Biochemist: How does an antibody grip a surface where small alanines and exposed backbone lie among larger hydrophobic and charged side chains? That is the problem posed by this site on a conserved domain protein from Alphaproteobacteria.

The target is: MDADRSLDCTGLVCPLPVLRARKVLSGMAPGQVLAVSATDPAAPRDFDAFCAAAGHTLLDREERDGVFGFRIRRGG

The starting antibody Fv is: VH: EVQLVQSGAEVKKPGSSVKVSCKASGYTFTDYSISWVRQAPGQGLEWMGVINPDDFGTNYAQKFQGRVTITADESTSTAYMELSSLRSEDTAVYYCARYGPGLGLELAYWGQGTLVTVSS VL: NFMLTQPHSVSESPGKTVTISCTRSSGESEDDWVQWYQQRPGSAPTTVIYEDDKRASGVPDRFSGSIDSSSNSASLTISGLKTEDEADYYCQSYDISTMETVFGGGTKLTVL

A model of the two together, with the target as the first chain:
């Protein structure tokens, strides 16, 4: 996993995964990559929508055994 | 300087579609998302949806889901909003707006607006 | 999921101070930034305040923003009112629970 930071949101439910990711991304420089793990079934939709609005690029989505992984490139 | 220049006013019949363009300049087009916001005469601002032109990710306001399509063309630095099944209540000024670099998701730059009039 | 409520109109005399409120209908969030826009007749909106209390470039320091968490509200305060301040003002926030941008209903400021 080529990421500058990682964030474990497993076990959290909406809106906490995106809220936590937003806070971590705020401390990162543009172009840096955050890896997020989440288990909330809404997480794929929520991160798609958040990245669309915030101008972050959702580089990668994966799911294995009920755990979603996202790689997010900080926009701006 | 950042500029968003929109296509001209349109007059449409009920049941048709309209596609408004928003040409961006003065920045790297793929670095910032663009929202569409409309304003009916004498009314407030109503958010319609957003596109990230880097990956074409979109999100639409629930009210417009199924009727709005927002697209982007990287080669021309232009975003588009298409609204289908037009009704008289869709008469409004339609704005494109680019987000700023802040994390509060403010709409820092606005196009001049495009009046769409829906009448029979 | 939430609404932003603003007074329909406010008025005040030149040189005085006016405050425009923006109240969130439900829930609370410590990261729920509020933006303020000015819209003059026939023009597109322009940013006045972003991230609660930061002035956009070129905005005079007589414009200020504040948050009152106890009443779940934000305020735009304009001191030393000038006739050029007569405009519609909108608050805006991002609803992270629905992932939608939400505007207040707008406030018409009249400078008499």
């Amino acid at each position: 996993m080529d990421a500058d930071r990682s964030l474990d949101c497993t076990g959290l439910v909406c809106p906490l995964p995106v809220l936590r990711a937003r806070k971590v991304l705020s401390g990162m420089a543009p172009g840096q990559v955050l890896a997020v793990s989440a288990t909330d079934p809404a997480a794929p939709r929520d991160f798609d929508a958040f990245c669309a609005a915030a101008g972050h690029t959702l580089l990668d989505r994966e799911e294995r055994d009920g755990v979603f992984g996202f790689r997010i490139r900080r926009g701006g | 300087e950042v500029q968003l220049v929109q296509s001209g006013a349109e007059v449409k019949k009920p049941g048709s579609s309209v596609k408004v363009s928003c040409k961006a300049s003065g920045y790297t087009f793929t670095d910032y998302s663009i929202s569409w916001v409309r304003q009916a005469p004498g009314q407030g601002l109503e958010w319609m949806g957003v596109i990230n032109p880097d990956d074409f990710g979109t999100n639409y306001a629930q009210k417009f889901q199924g009727r709005v399509t927002i697209t982007a063309d990287e080669s021309t630095s232009t975003a588009y909003m298409e609204l289908s099944s037009l009704r008289s209540e869709d008469t409004a000024v339609y704005y494109c707006a680019r987000y700023g670099p802040g994390l509060g998701l403010e709409l820092a730059y606005w196009g001049q607006g495009t009046l769409v009039t829906v009448s029979s | 999921n939430f609404m932003l409520t603003q007074p329909h109109s406010v008025s005040e005399s030149p040189g005085k101070t006016v405050t425009i409120s923006c109240t969130r209908s439900s829930g609370e969030s410590e990261d729920d930034w509020v933006q303020w826009y000015q819209q003059r007749p026939g023009s597109a909106p322009t940013t006045v305040i972003y991230e609660d209390d930061k002035r956009a470039s070129g905005v005079p320091d007589r414009f200020s923003g504040s948050i009152d968490s106890s009443s779940n509200s934000a305020s735009l305060t304009i001191s030393g009112l000038k006739t050029e301040d007569e405009a519609d003002y909108y608050c805006q926030s991002y609803d992270i629970s629905t992932m939608e941008t939400v505007f207040g209903g707008g406030t018409k400021l009249t400078v008499l």

Structural biologist: Every structure and binding outcome here is computed, not measured. Numbering is sequential along each chain and follows no antibody scheme. Each variant is built on, and compared with, the best design so far, the incumbent.

Biochemist: What do heavy-chain p.Phe56Asp and p.Leu103Lys do?

Structural biologist: Predicted binding is about the same, so neither is kept. Position 56 in CDR-H2 has no steady contact either way. In CDR-H3, lysine lies against target Ser26 just as leucine does.

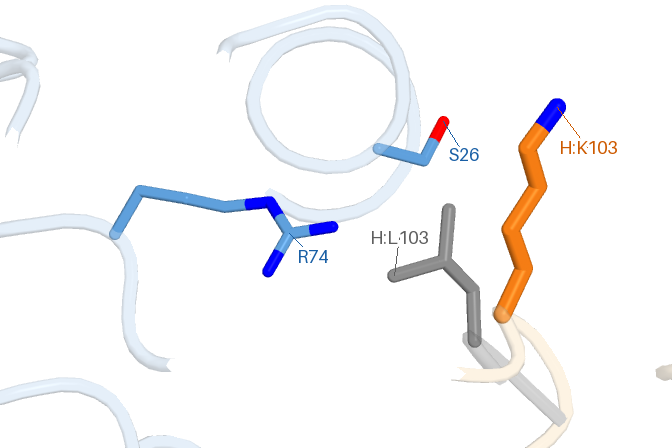
Heavy-chain p.Leu103Lys, with the old side chain gray, the new one orange, and target Ser26 and Arg74 blue. Only one of the repeated predictions is pictured each time, with dashes for its possible hydrogen bonds; a bond that most other predictions lack is treated as absent in the text.

Biochemist: And heavy-chain p.Asp31Lys with p.Tyr99Phe?

Structural biologist: That variant is predicted to bind far worse. In the incumbent, Asp31 grazes target Gly55 and Gly76, and Tyr99 grazes target Ala53. The variant cannot be placed reliably, so contacts cannot separate the charge reversal from the lost hydroxyl.

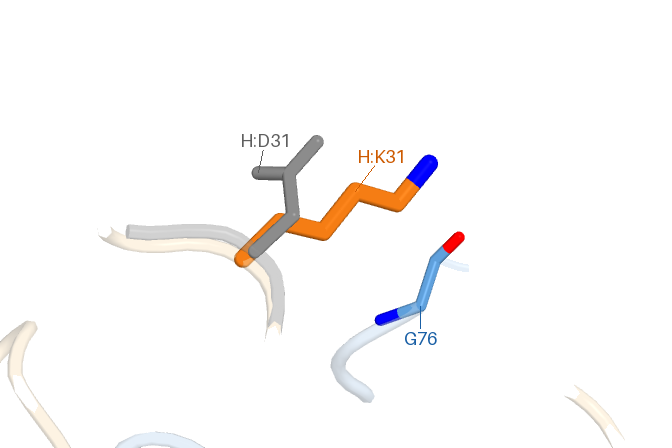
Heavy-chain p.Asp31Lys laid onto the incumbent's pose, with target Gly76.

Biochemist: What about heavy-chain p.Gly57Phe with p.Tyr99His?

Structural biologist: Far worse binding is predicted, with no dependable pose. Gly57 only brushes target Ala52. A phenyl ring may not fit there, though the histidine could equally be responsible.

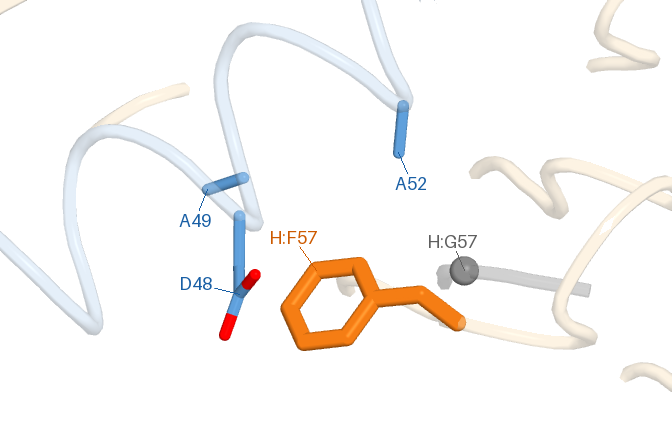
Heavy-chain p.Gly57Phe, with target Asp48, Ala49 and Ala52.

Biochemist: How does heavy-chain p.Ile51Trp fare with light-chain p.Tyr94Phe?

Structural biologist: It too is predicted to bind far worse, and its placement is uncertain. Beforehand, Ile51 skims target Ala52 and Tyr94 rests on target Ala53. Either added bulk or the missing hydroxyl might unsettle these loops.

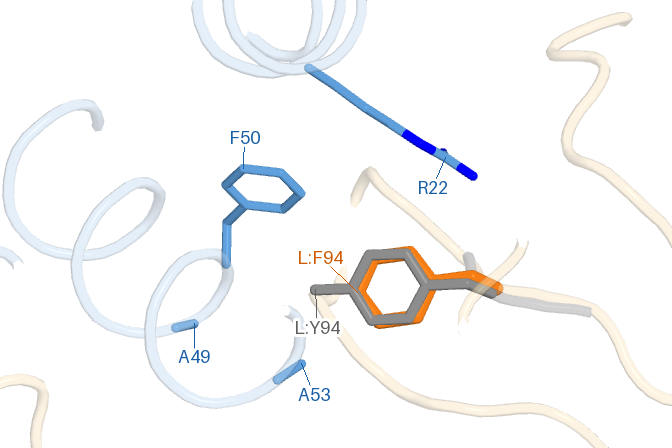
Light-chain p.Tyr94Phe laid onto the incumbent's pose, with target Arg22, Ala49, Phe50 and Ala53.

Biochemist: And heavy-chain p.Tyr99Ile with light-chain p.Ile96Thr?

Structural biologist: This pair is predicted to bind far better and becomes the incumbent. Heavy-chain Ile99 in CDR-H3 settles against target Ala54, whereas tyrosine hardly reaches Ala53. Light-chain Thr96 keeps target Leu19 but gives up Pro15 and Val18, and light-chain Met99 loses target Phe50. A branched aliphatic group plausibly suits the alanine patch, but neither replacement is tested alone.

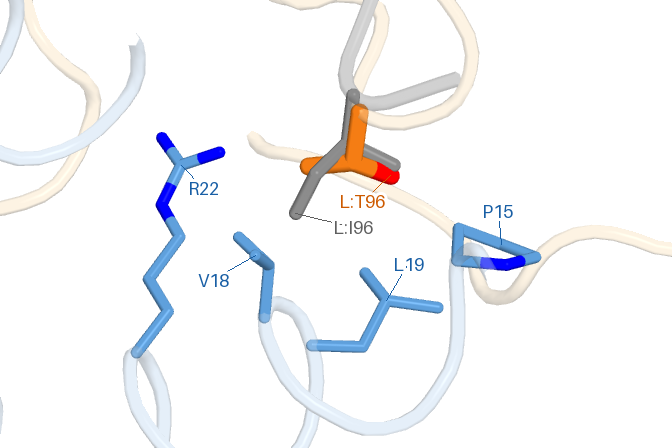
Light-chain p.Ile96Thr, with target Pro15, Val18, Leu19 and Arg22.

Biochemist: What follows from heavy-chain p.Asp54Leu and light-chain p.Met99Gln?

Structural biologist: Predicted binding is far worse, and no trustworthy pose emerges. Leucine cannot reproduce Asp54's hydrogen bond to target Thr57 or its salt bridge with Arg73. Glutamine puts a polar amide where methionine lies against target Val18, Asp46 and Ala49. Either could be costly.

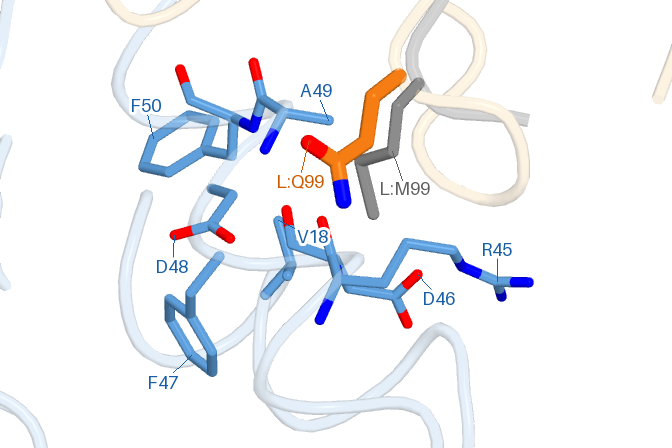
Light-chain p.Met99Gln laid onto the incumbent's pose, with target Val18, Asp46, Ala49 and Phe50.

Biochemist: What about light-chain p.Glu28Ile and p.Thr96Phe?

Structural biologist: The variant is predicted to bind better, and both carry forward. In CDR-L3, threonine reaches only target Leu19, while phenylalanine covers Val18, Leu19, Arg22 and Phe50, probably burying more nonpolar surface. Position 28 has no steady contact before or after, but nearby light-chain Asp31 gains a salt bridge with target Lys23, so an indirect contribution is possible.

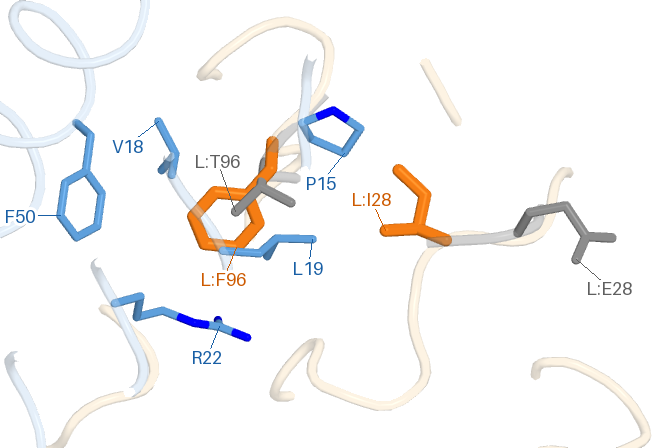
Light-chain p.Thr96Phe and p.Glu28Ile, with target Val18, Leu19, Arg22 and Phe50.

Biochemist: And heavy-chain p.Val50Ile with light-chain p.Phe96Trp?

Structural biologist: The prediction is worse binding. Tryptophan keeps phenylalanine's partners and adds target Pro15, while heavy-chain position 50 keeps target Ala53 but loses Ala52. Contacts also appear elsewhere, so more touching need not mean a better fit. The cause is unclear.

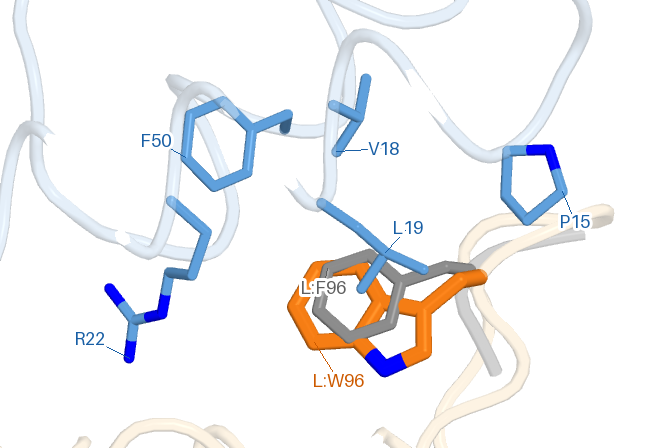
Light-chain p.Phe96Trp, with target Pro15, Val18, Leu19, Arg22 and Phe50.

Biochemist: How do light-chain p.Trp33Asp and p.Ser97Ile fare?

Structural biologist: Together they are predicted to bind better, giving a new incumbent. Framework Trp33 only grazes target Arg22 at this stage, whereas aspartate forms a salt bridge with it. Isoleucine lies against target Cys14 and Pro15, which serine scarcely reaches. Charge pairing and nonpolar packing may both help.

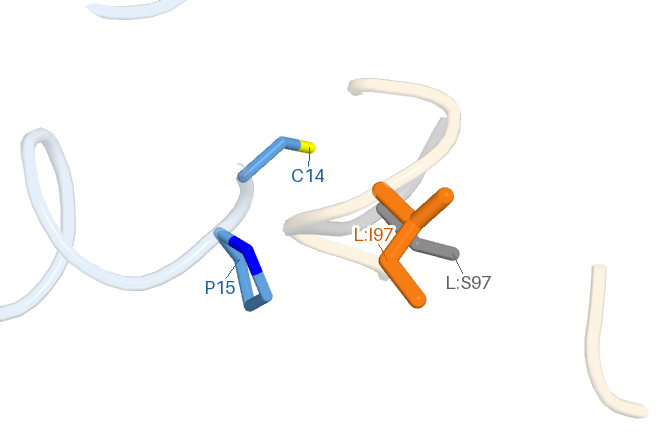
Light-chain p.Ser97Ile, with target Cys14 and Pro15.

Biochemist: What of heavy-chain p.Asp31Tyr with p.Asp54Glu?

Structural biologist: Predicted binding is essentially unchanged, and the incumbent stays. Tyrosine still touches target Gly76 but lacks the backbone hydrogen bond that Asp31 now makes there. Glutamate trades the hydrogen bond to target Thr57 for packing and keeps the Arg73 salt bridge, suggesting that charge matters more than length.

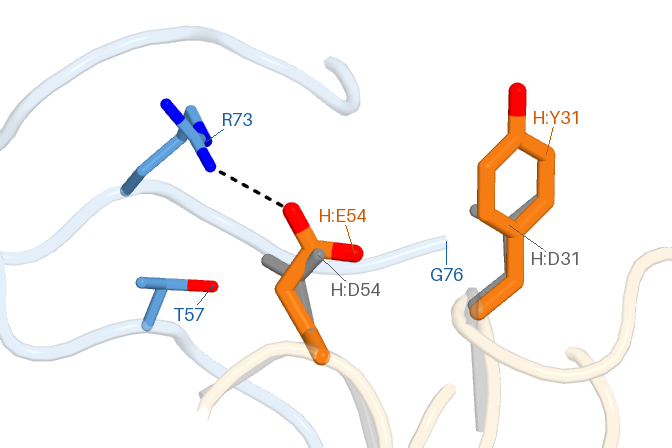
Heavy-chain p.Asp31Tyr and p.Asp54Glu, with target Thr57, Arg73 and Gly76.

Biochemist: And heavy-chain p.Asn52Thr with light-chain p.Ile97His?

Structural biologist: That combination is predicted to bind far worse. Asn52 hydrogen-bonds to the target backbone at His56, while threonine bonds at Cys51 and Ala52 instead. Heavy-chain Ser33 also switches a bond from target Gly55 to Ala53. Histidine loses target Cys14, keeps Pro15 and gains a backbone hydrogen bond to Arg45. The rearranged bonds or the reduced packing may be to blame.

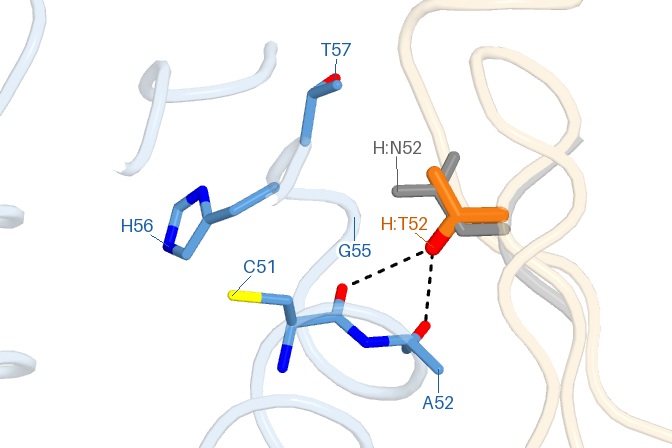
Heavy-chain p.Asn52Thr, with target Cys51, Ala52, Gly55 and His56.

Biochemist: What do heavy-chain p.Thr58Val and light-chain p.Met99Asn do?

Structural biologist: They make predicted binding far worse. Position 58 just brushes target Ala52 either way. Asparagine hydrogen-bonds to target Asp46 and keeps Ala49, but loses methionine's contact with Val18. A short amide seems a poor substitute for that nonpolar reach.

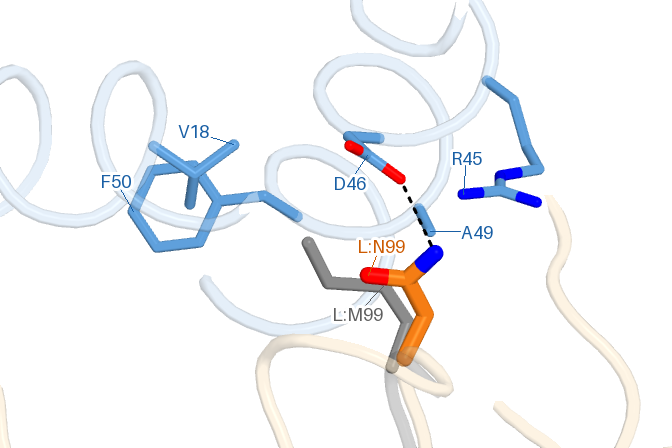
Light-chain p.Met99Asn, with target Val18, Asp46 and Ala49.

Biochemist: How about heavy-chain p.Asn59Ile and p.Leu105Phe?

Structural biologist: Worse binding is predicted. Position 59 stays against target Ala49. Leu105 touches target Ala54, and phenylalanine extends to Ala53 and Phe50, but light-chain Phe96 loses its own contact with Phe50. The two antibody rings may compete for space.

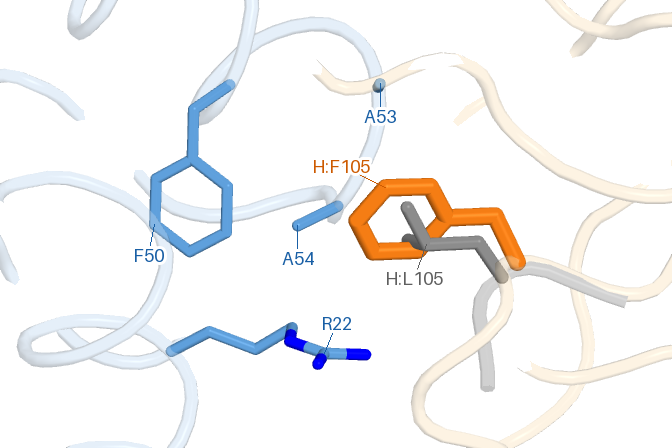
Heavy-chain p.Leu105Phe, with target Phe50, Ala53 and Ala54.

Biochemist: And heavy-chain p.Asn52Asp with p.Asn59Glu?

Structural biologist: This variant is predicted to bind far worse and has no reliable pose. Aspartate lacks the amide donor that Asn52 may offer the backbone of target His56. Position 59 adjoins target Ala49, where nearby Asp46 and Asp48 could repel a glutamate.

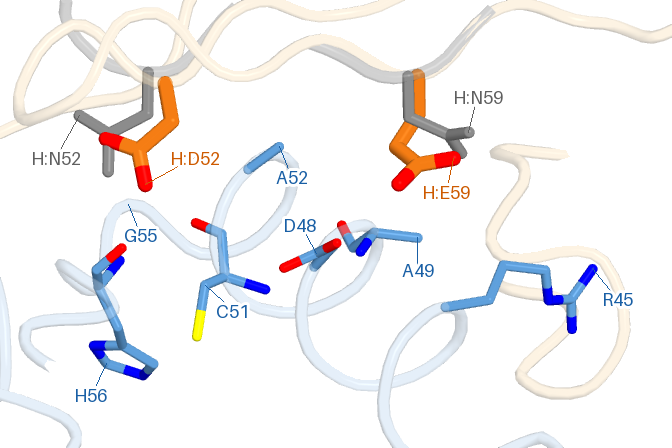
Heavy-chain p.Asn52Asp and p.Asn59Glu laid onto the incumbent's pose, with target Asp48, Ala49, Ala52 and His56.

Biochemist: What about heavy-chain p.Asn59Pro with light-chain p.Tyr94Trp?

Structural biologist: It is predicted to bind worse. Proline touches target Ala52 as well as Ala49, and tryptophan rests on Ala53 as tyrosine does. However, heavy-chain Asp31 and Ser33 lose their hydrogen bonds to target Gly76 and Gly55, and heavy-chain Asn52 loses contact with Gly55. A stiffer backbone or larger ring may shift the heavy-chain loops.

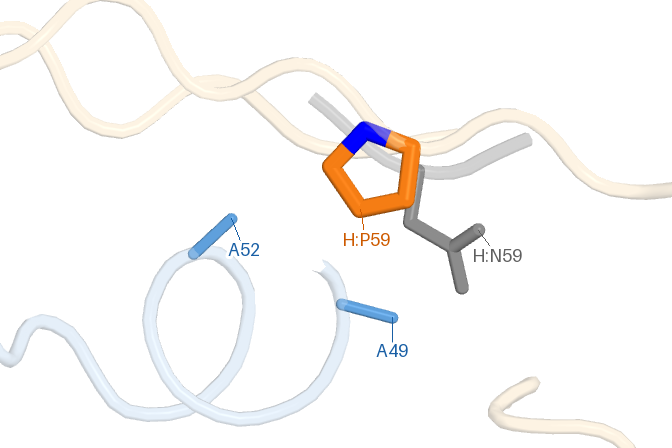
Heavy-chain p.Asn59Pro, with target Ala49 and Ala52.

Biochemist: And heavy-chain p.Asp31Asn with p.Tyr32Gln?

Structural biologist: Predicted binding stays about level, so neither is kept. In CDR-H1, asparagine preserves the packing and backbone hydrogen bond with target Gly76, neither of which needs a charge. Glutamine only skims that glycine, where tyrosine lies against it.

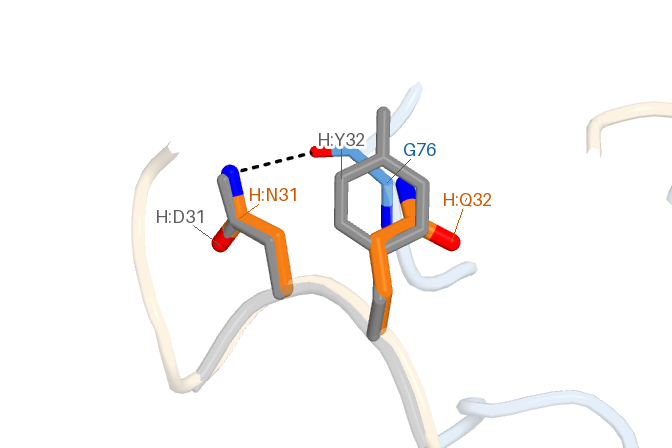
Heavy-chain p.Asp31Asn and p.Tyr32Gln, with target Gly76.

Biochemist: Which design ranks highest overall?

Structural biologist: The one carrying heavy-chain p.Tyr99Ile and light-chain p.Glu28Ile, p.Trp33Asp, p.Ile96Phe and p.Ser97Ile. It is predicted to bind far better than the start, with a confidently modelled interface.

Its sequence is: VH: EVQLVQSGAEVKKPGSSVKVSCKASGYTFTDYSISWVRQAPGQGLEWMGVINPDDFGTNYAQKFQGRVTITADESTSTAYMELSSLRSEDTAVYYCARIGPGLGLELAYWGQGTLVTVSS VL: NFMLTQPHSVSESPGKTVTISCTRSSGISEDDDVQWYQQRPGSAPTTVIYEDDKRASGVPDRFSGSIDSSSNSASLTISGLKTEDEADYYCQSYDFITMETVFGGGTKLTVL

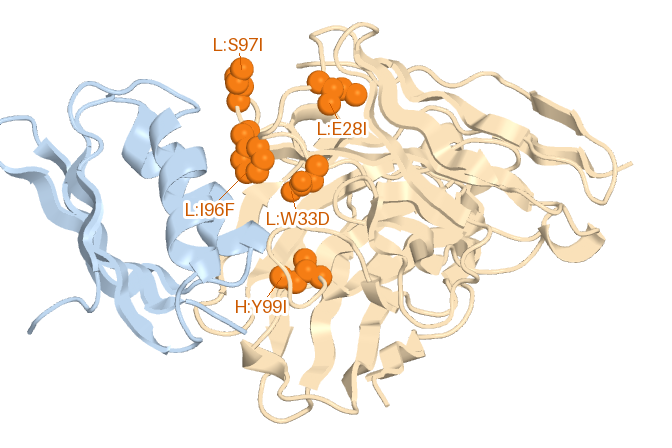
The final complex, with the target pale blue, the antibody pale orange, and side chains that differ from the start as orange spheres.

Biochemist: So what does this target want from a binder?

Structural biologist: The replacements come in pairs, so individual preferences are inferences. The predictions favor fitted nonpolar side chains: heavy-chain Ile99 on target Ala54, light-chain Phe96 over target Val18, Leu19 and Phe50, light-chain Ile97 on target Cys14 and Pro15, and light-chain Met99 reaching target Val18. They favor acids at light-chain 33 and heavy-chain 54, facing target Arg22 and Arg73, and neutral heavy-chain Ser33 and Asn52 bonding to the target backbone.

They disfavor variants with polar amides at light-chain 99, threonine or aspartate at heavy-chain 52, or extra bulk at heavy-chain 50 and 105 or light-chain 94. At light-chain 96, phenylalanine appears to be large enough.